The target is an FHA domain-containing protein from Coriobacteriales.

Target sequence: MTGEALGINGARCIVGRERAAADVVLRDPNVSRRHAQLTYTGSDWSIEDLNSTNGTLVNNRRISRCPLRDGDLLTFGLSTFEFRG

Starting nanobody, numbered sequentially along its chain: EVQLVESGGGLVQPGGSLRLSCAASGFTFSTSYMSWVRQAPGKGLEWVATIGISGSITYYVDSVKGRFTISRDNAKKSLYLQMNSLRAEDTAVYYCARVRMILDFRGIDPKILHRGQGTLVTVSS

Co-folded model of the target and the binder:
């Protein structure tokens, strides 16, 4: 994909338990193989749950898809992180 | 005031074992991610291991996998590092650290919030 090779808008990152299926690998058995997707549109970050078994929390609220901001608290399985865009 | 007090360091032969302890106070231990980091003589700080709040989720630097085990006891507000099959390159001052887990598209980054004064481990043949 020529546009994506230039590092333009549409950066995406899959969070999951397995290297074969995810860009960020979490060593948490309560995290799905493909758990959630982070997407940067050139101006905003967003997160989408990829039908994970245990769900995705943003600031302790379960989400399907929502915007992300620096400092948001992300929970996947038993693992909690501060997001930095 | 946050305090982290490491103990259990010493002189050991290659192949030997040591168990490090860290007593924590001044913060809510049971909800904090904790790490061991180390500094070899003349070198920078190296991350060694991180443990999640329940103790069930652990991460290790590749050079210590299979040899070191991080653990915690939330009731005693204590962090531990069991070090087996020690090698000369493990010689360092080991620090107990309270960390904030950062996630971005490059990965996981345990940012140090507080660390102790350290305990020296010398592995000498």
């Amino acid at each position: 994909m020529t546009g994506e090779a230039l590092g333009i808008n549409g950066a995406r990152c899959i969070v999951g338990r397995e290297r074969a299926a995810a860009d960020v690998v979490l060593r948490d058995p309560n995290v799905s193989r493909r758990h959630a997707q982070l997407t940067y549109t050139g101006s905003d970050w967003s997160i989408e749950d990829l039908n994970s078994t245990n769900g995705t929390l943003v600031n302790n609220r379960r989400i399907s898809r929502c915007p992300l901001r620096d400092g948001d608290l992300l929970t996947f399985g038993l693992s909690t992180f501060e997001f930095r865009g | 005031e946050v305090q982290l007090v490491e103990s259990g360091g010493g002189l050991v032969q290659p192949g030997g074992s040591l168990r490090l302890s860290c007593a924590a106070s001044g913060f809510t231990f049971s909800t904090s991610y904790m790490s061991w980091v180390r500094q070899a003589p003349g070198k920078g700080l190296e991350w060694v291991a991180t443990i999640g709040i329940s103790g069930s989720i652990t991460y290790y630097v590749d050079s210590v996998k299979g040899r070191f085990t991080i653990s915690r006891d939330n009731a005693k507000k204590s962090l531990y590092l069991q070090m087996n099959s020690l090698r000369a390159e493990d010689t360092a001052v080991y620090y107990c650290a309270r960390v904030r887990m950062i996630l971005d598209f490059r990965g996981i980054d345990p940012k140090i919030l507080h660390r102790g004064q350290g305990t020296l481990v010398t592995v000498s043949s």

None of these binders has been made or tested, so every structure and outcome here is a prediction.

What does Y33F do in the binder's CDR1 loop? Predicted binding is far weaker. Tyr33 hydrogen-bonds to the backbone of the target's Thr80, and with phenylalanine there, no reliable bound structure emerges. The two side chains differ only by a hydroxyl, which suggests that this hydrogen bond is an important anchor. Tyr33 stays.

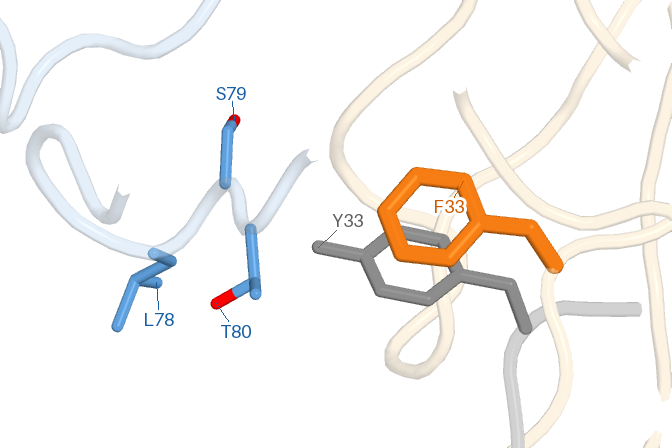
Y33F is shown with the old side chain in gray, the new one in orange, and the target's Leu78, Ser79 and Thr80 in blue. Dashes in these pictures mark polar contacts in a single prediction; the text counts only contacts that most of the models share.

How does I108L fare in CDR3? It is expected to hurt badly. Ile108 rests against the target's Leu26 and Phe81, whereas the leucine variant cannot be placed on the target with confidence. Leucine is similarly greasy but branches farther from the backbone, so shape probably matters here, and isoleucine is kept.

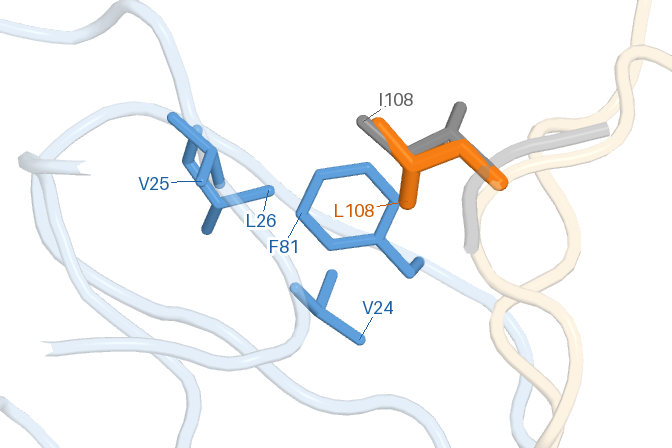
I108L is shown beside the target's Val24, Val25, Leu26 and Phe81.

What about S56T, in CDR2? Predicted binding is about the same. Ser56 has no lasting contact with the target, and threonine only grazes the target's Leu78. The extra methyl group seems to bury too little surface to matter, and the swap is not carried forward.

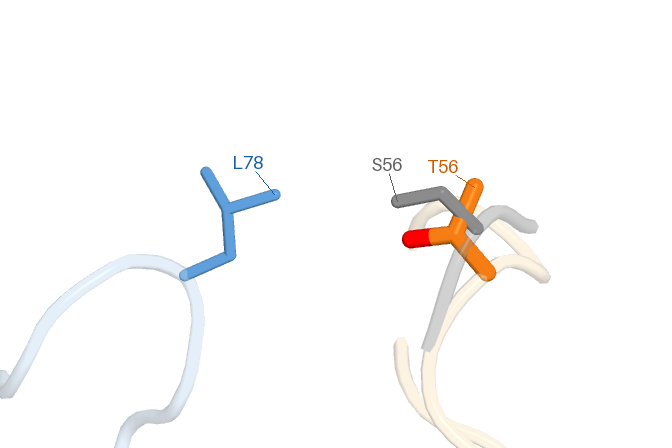
S56T is shown near the target's Leu78.

What happens with R100Y in CDR3? The swap makes predicted binding much weaker and is dropped. Arg100 lies against the target's Glu82 and forms a salt bridge with it, while the tyrosine variant finds no convincing way to dock. A neutral ring cannot replace that charge pairing, which is the likely cause.

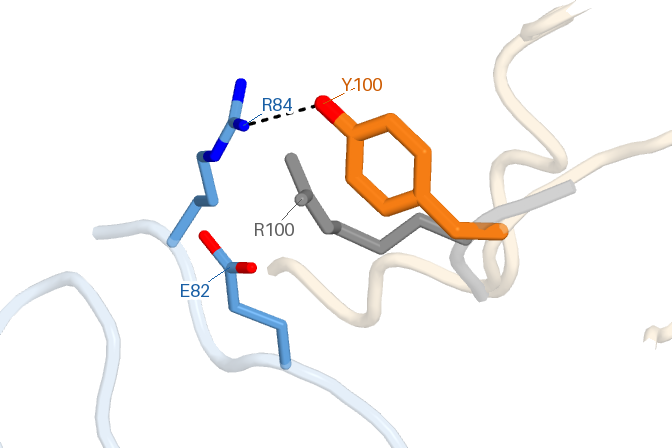
R100Y is shown with the target's Glu82 and Arg84.

Does F105L, farther along CDR3, make a difference? Hardly any, as far as predicted binding goes. Phenylalanine and leucine both sit against the target's Trp45, so a hydrophobic side chain may be enough here, aromatic or not. The starting sequence remains the best design so far.

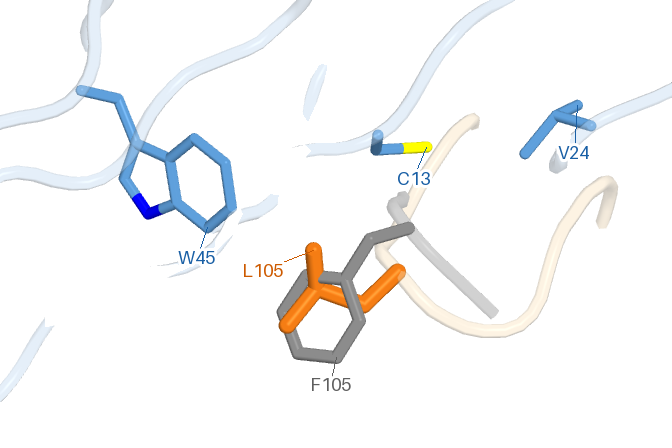
F105L is shown with the target's Cys13, Val24 and Trp45.

Where does P110I, also in CDR3, take the design? Predicted binding is stronger, making this the best design so far and the base for the next round. Neither proline nor isoleucine holds a steady contact with the target. Nearby, however, the binder's Asp104 and Asp109 gain salt bridges to the target's Arg84, and the binder's Lys111 no longer brings its positive charge close to that arginine. Removing proline's backbone constraint may let the loop arrange its charges more favorably.

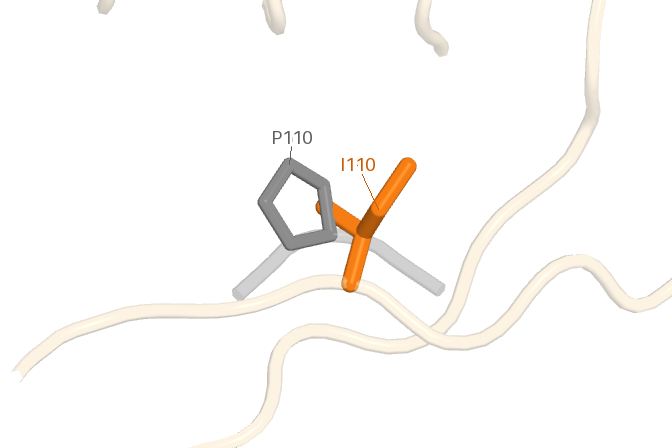
P110I is shown with no target residue close enough to draw.

What comes of I102H, in the same loop? A large drop in predicted binding, so Ile102 stays. The isoleucine lies against the target's Glu82 and Arg84, but with histidine the bound arrangement becomes uncertain. Charged side chains have greasy carbon stems, and these may suit an aliphatic neighbor better than a polar ring.

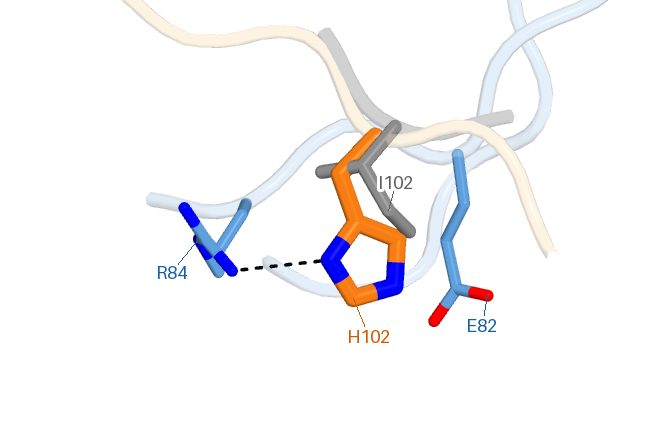
I102H is shown beside the target's Glu82 and Arg84.

How does CDR3 respond to D104S? Predicted binding is essentially unchanged. Asp104 presses against the target's Arg84 and pairs with its charge, whereas serine just brushes the target's Cys13, Val24 and Arg84. The salt bridge from the binder's Asp109 disappears too. Since losing these bridges costs so little, they may not be what explains the gain from P110I. Asp104 is retained.

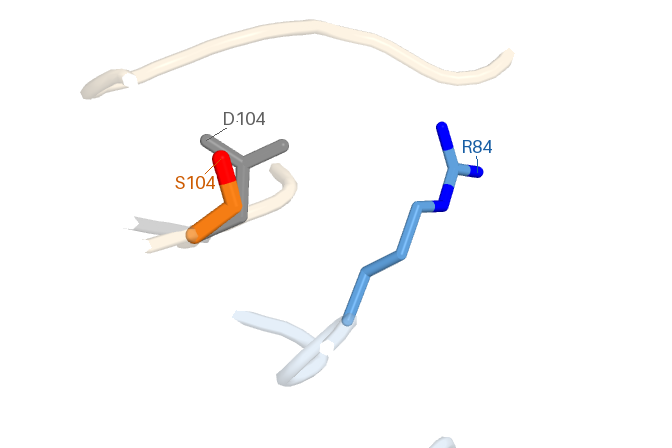
D104S is shown with the target's Arg84.

Back in CDR2, what is the effect of G55N? It is expected to help, and it joins P110I in the best design so far. Position 55 makes no lasting target contact before or after, but the binder's Tyr33 gains a hydrogen bond to the backbone of the target's Leu78. Asparagine is less flexible than glycine and might steady the neighboring loops, though the contacts do not establish this.

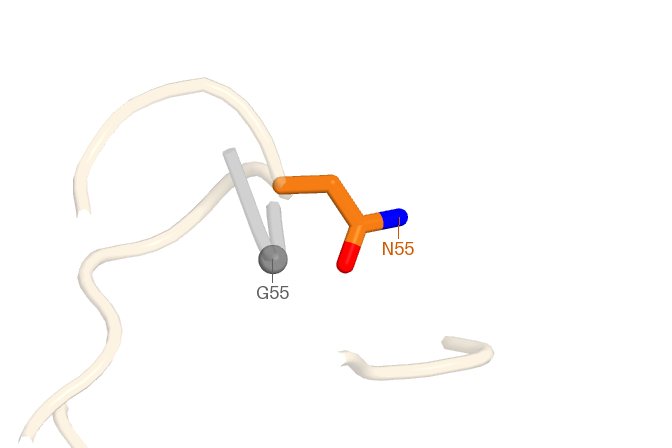
G55N is shown with no target residue within drawing distance.

What does K111H do in CDR3? Predicted binding is weaker, and lysine stays. Neither side chain consistently touches the target, yet the binder's Asp104 and Asp109 lose their salt bridges to the target's Arg84. D104S loses the same bridges without a clear penalty, so the contacts alone do not explain this result.

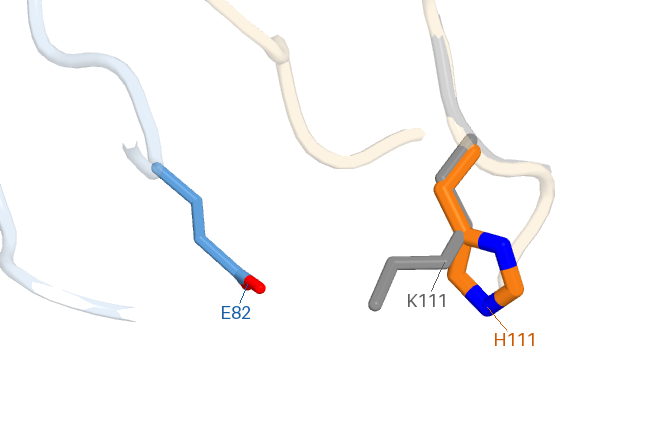
K111H is shown with the target's Glu82.

How does I57D play out in CDR2? This swap is expected to hurt and is set aside. Ile57 nestles against the target's Asp28 and Leu78, while aspartate only skims Arg27, Asp28 and Ser79. The lost hydrophobic contact with Leu78 is a plausible cause, and placing a negative charge near Asp28 may add to it.

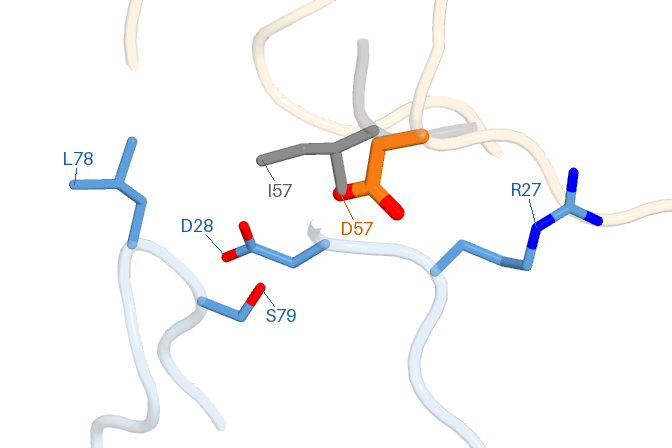
I57D is shown among the target's Arg27, Asp28, Leu78 and Ser79.

And M101D, in CDR3? Predicted binding falls sharply, so methionine is kept. Met101 leans on the target's Phe81, and its backbone hydrogen-bonds to the backbone of the target's Glu82. With aspartate, there is no trustworthy model of the complex. A short, charged side chain is probably costly to bury against an aromatic ring, and it may disturb the backbone pairing as well.

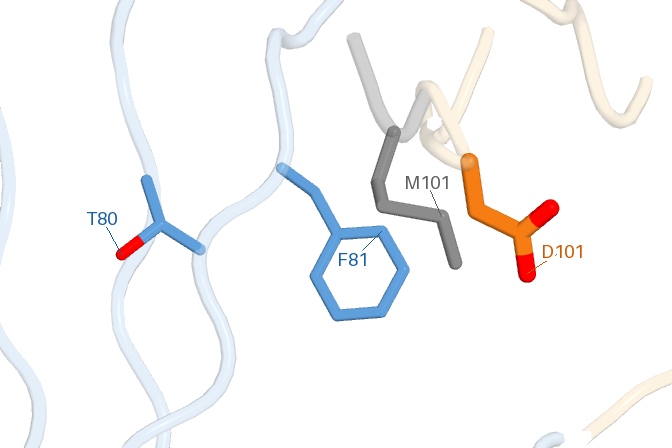
M101D is shown beside the target's Thr80 and Phe81.

What if CDR2 takes I57T? Binding is predicted to be far weaker than for the best design so far. Threonine keeps the contact with the target's Asp28 but loses Leu78, and the binder's Tyr59 gives up a hydrogen bond to the backbone of the target's Arg27. Threonine branches like isoleucine but is smaller and more polar, so branching alone seems insufficient. Ile57 stays.

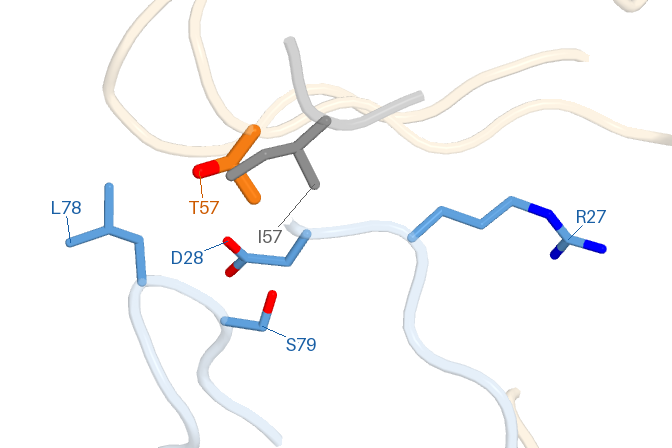
I57T is shown with the target's Arg27, Asp28, Leu78 and Ser79.

How does I102L compare in CDR3? Predicted binding holds roughly level, and the swap is not adopted. Leucine rests on the target's Glu82 and Arg84 just as isoleucine does. Unlike binder position 108, this spot appears to accept either aliphatic shape.

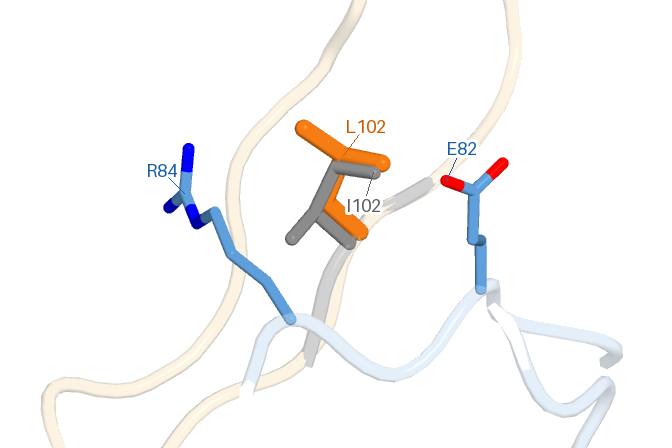
I102L is shown with the target's Glu82 and Arg84.

What does I102E do at the same position? It weakens predicted binding and is discarded. Glutamate still lies against the target's Arg84, but it puts a negative charge close to the target's Glu82. The binder's Leu103 also loses contact with the target's Val24 and Phe76, and its Asp104 loses the salt bridge to Arg84. Repulsion may be nudging this stretch of the loop out of place.

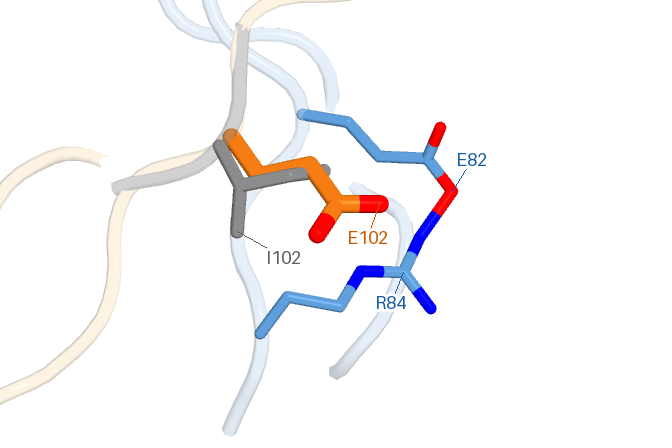
I102E is shown next to the target's Glu82 and Arg84.

What follows from I57N in CDR2? It is expected to hurt greatly, so isoleucine remains. Asparagine trades the packing against the target's Asp28 and Leu78 for hydrogen bonds to Ser79 and the backbone of Arg27. Elsewhere, the binder's Trp47 and Ile110 now touch the target's Met1, and its Ile108 forms a backbone hydrogen bond with the target's Gly3. These additions apparently do not compensate. Every replacement tried for Ile57 loses Leu78, which points to that contact as the one to protect.

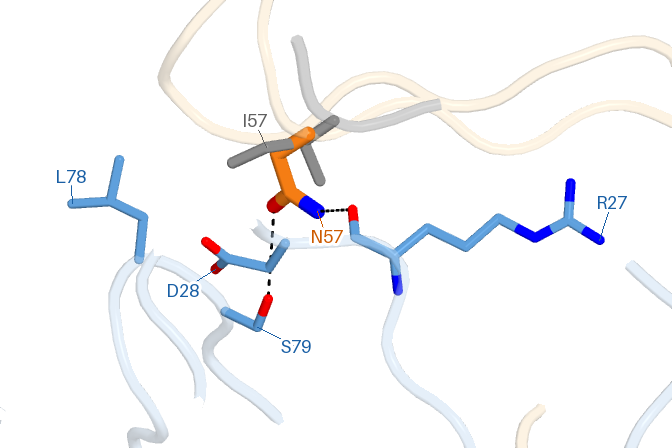
I57N is shown among the target's Arg27, Asp28, Leu78 and Ser79.

The best design overall is G55N/P110I, whose predicted binding is far stronger than that of the starting nanobody and whose interface is modelled with confidence.

Final sequence: EVQLVESGGGLVQPGGSLRLSCAASGFTFSTSYMSWVRQAPGKGLEWVATIGISNSITYYVDSVKGRFTISRDNAKKSLYLQMNSLRAEDTAVYYCARVRMILDFRGIDIKILHRGQGTLVTVSS

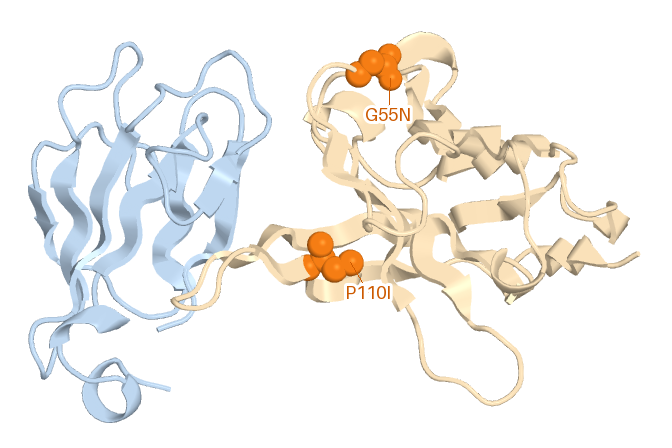
The whole final complex is shown with the target in pale blue, the binder in pale orange, and the side chains changed by G55N/P110I as orange spheres.

For this target, the predictions favor a CDR3 that pairs its backbone with the target's at Glu82 and Arg84 and covers the neighboring hydrophobic surface. The binder's Met101 and Leu103 supply that pairing and, with Ile108, cover the target's Val24, Leu26, Phe76 and Phe81. Binder position 108 prefers isoleucine to leucine, position 102 takes either, and position 105 can meet the target's Trp45 with phenylalanine or leucine.

Around that core, the predictions favor Arg100 opposite the target's Glu82, Tyr33 with its hydroxyl available to the target's backbone, and a hydrophobic Ile57 against the target's Leu78. Salt bridges to the target's Arg84 look more dispensable. Asn55 and Ile110 are expected to help without steadily touching the target, perhaps by shaping the binder's loops, and lysine is preferred over histidine at binder position 111. The swaps to avoid are those that put polar or charged side chains at binder positions 57, 101 or 102, or that strip Tyr33 of its hydroxyl or Arg100 of its charge.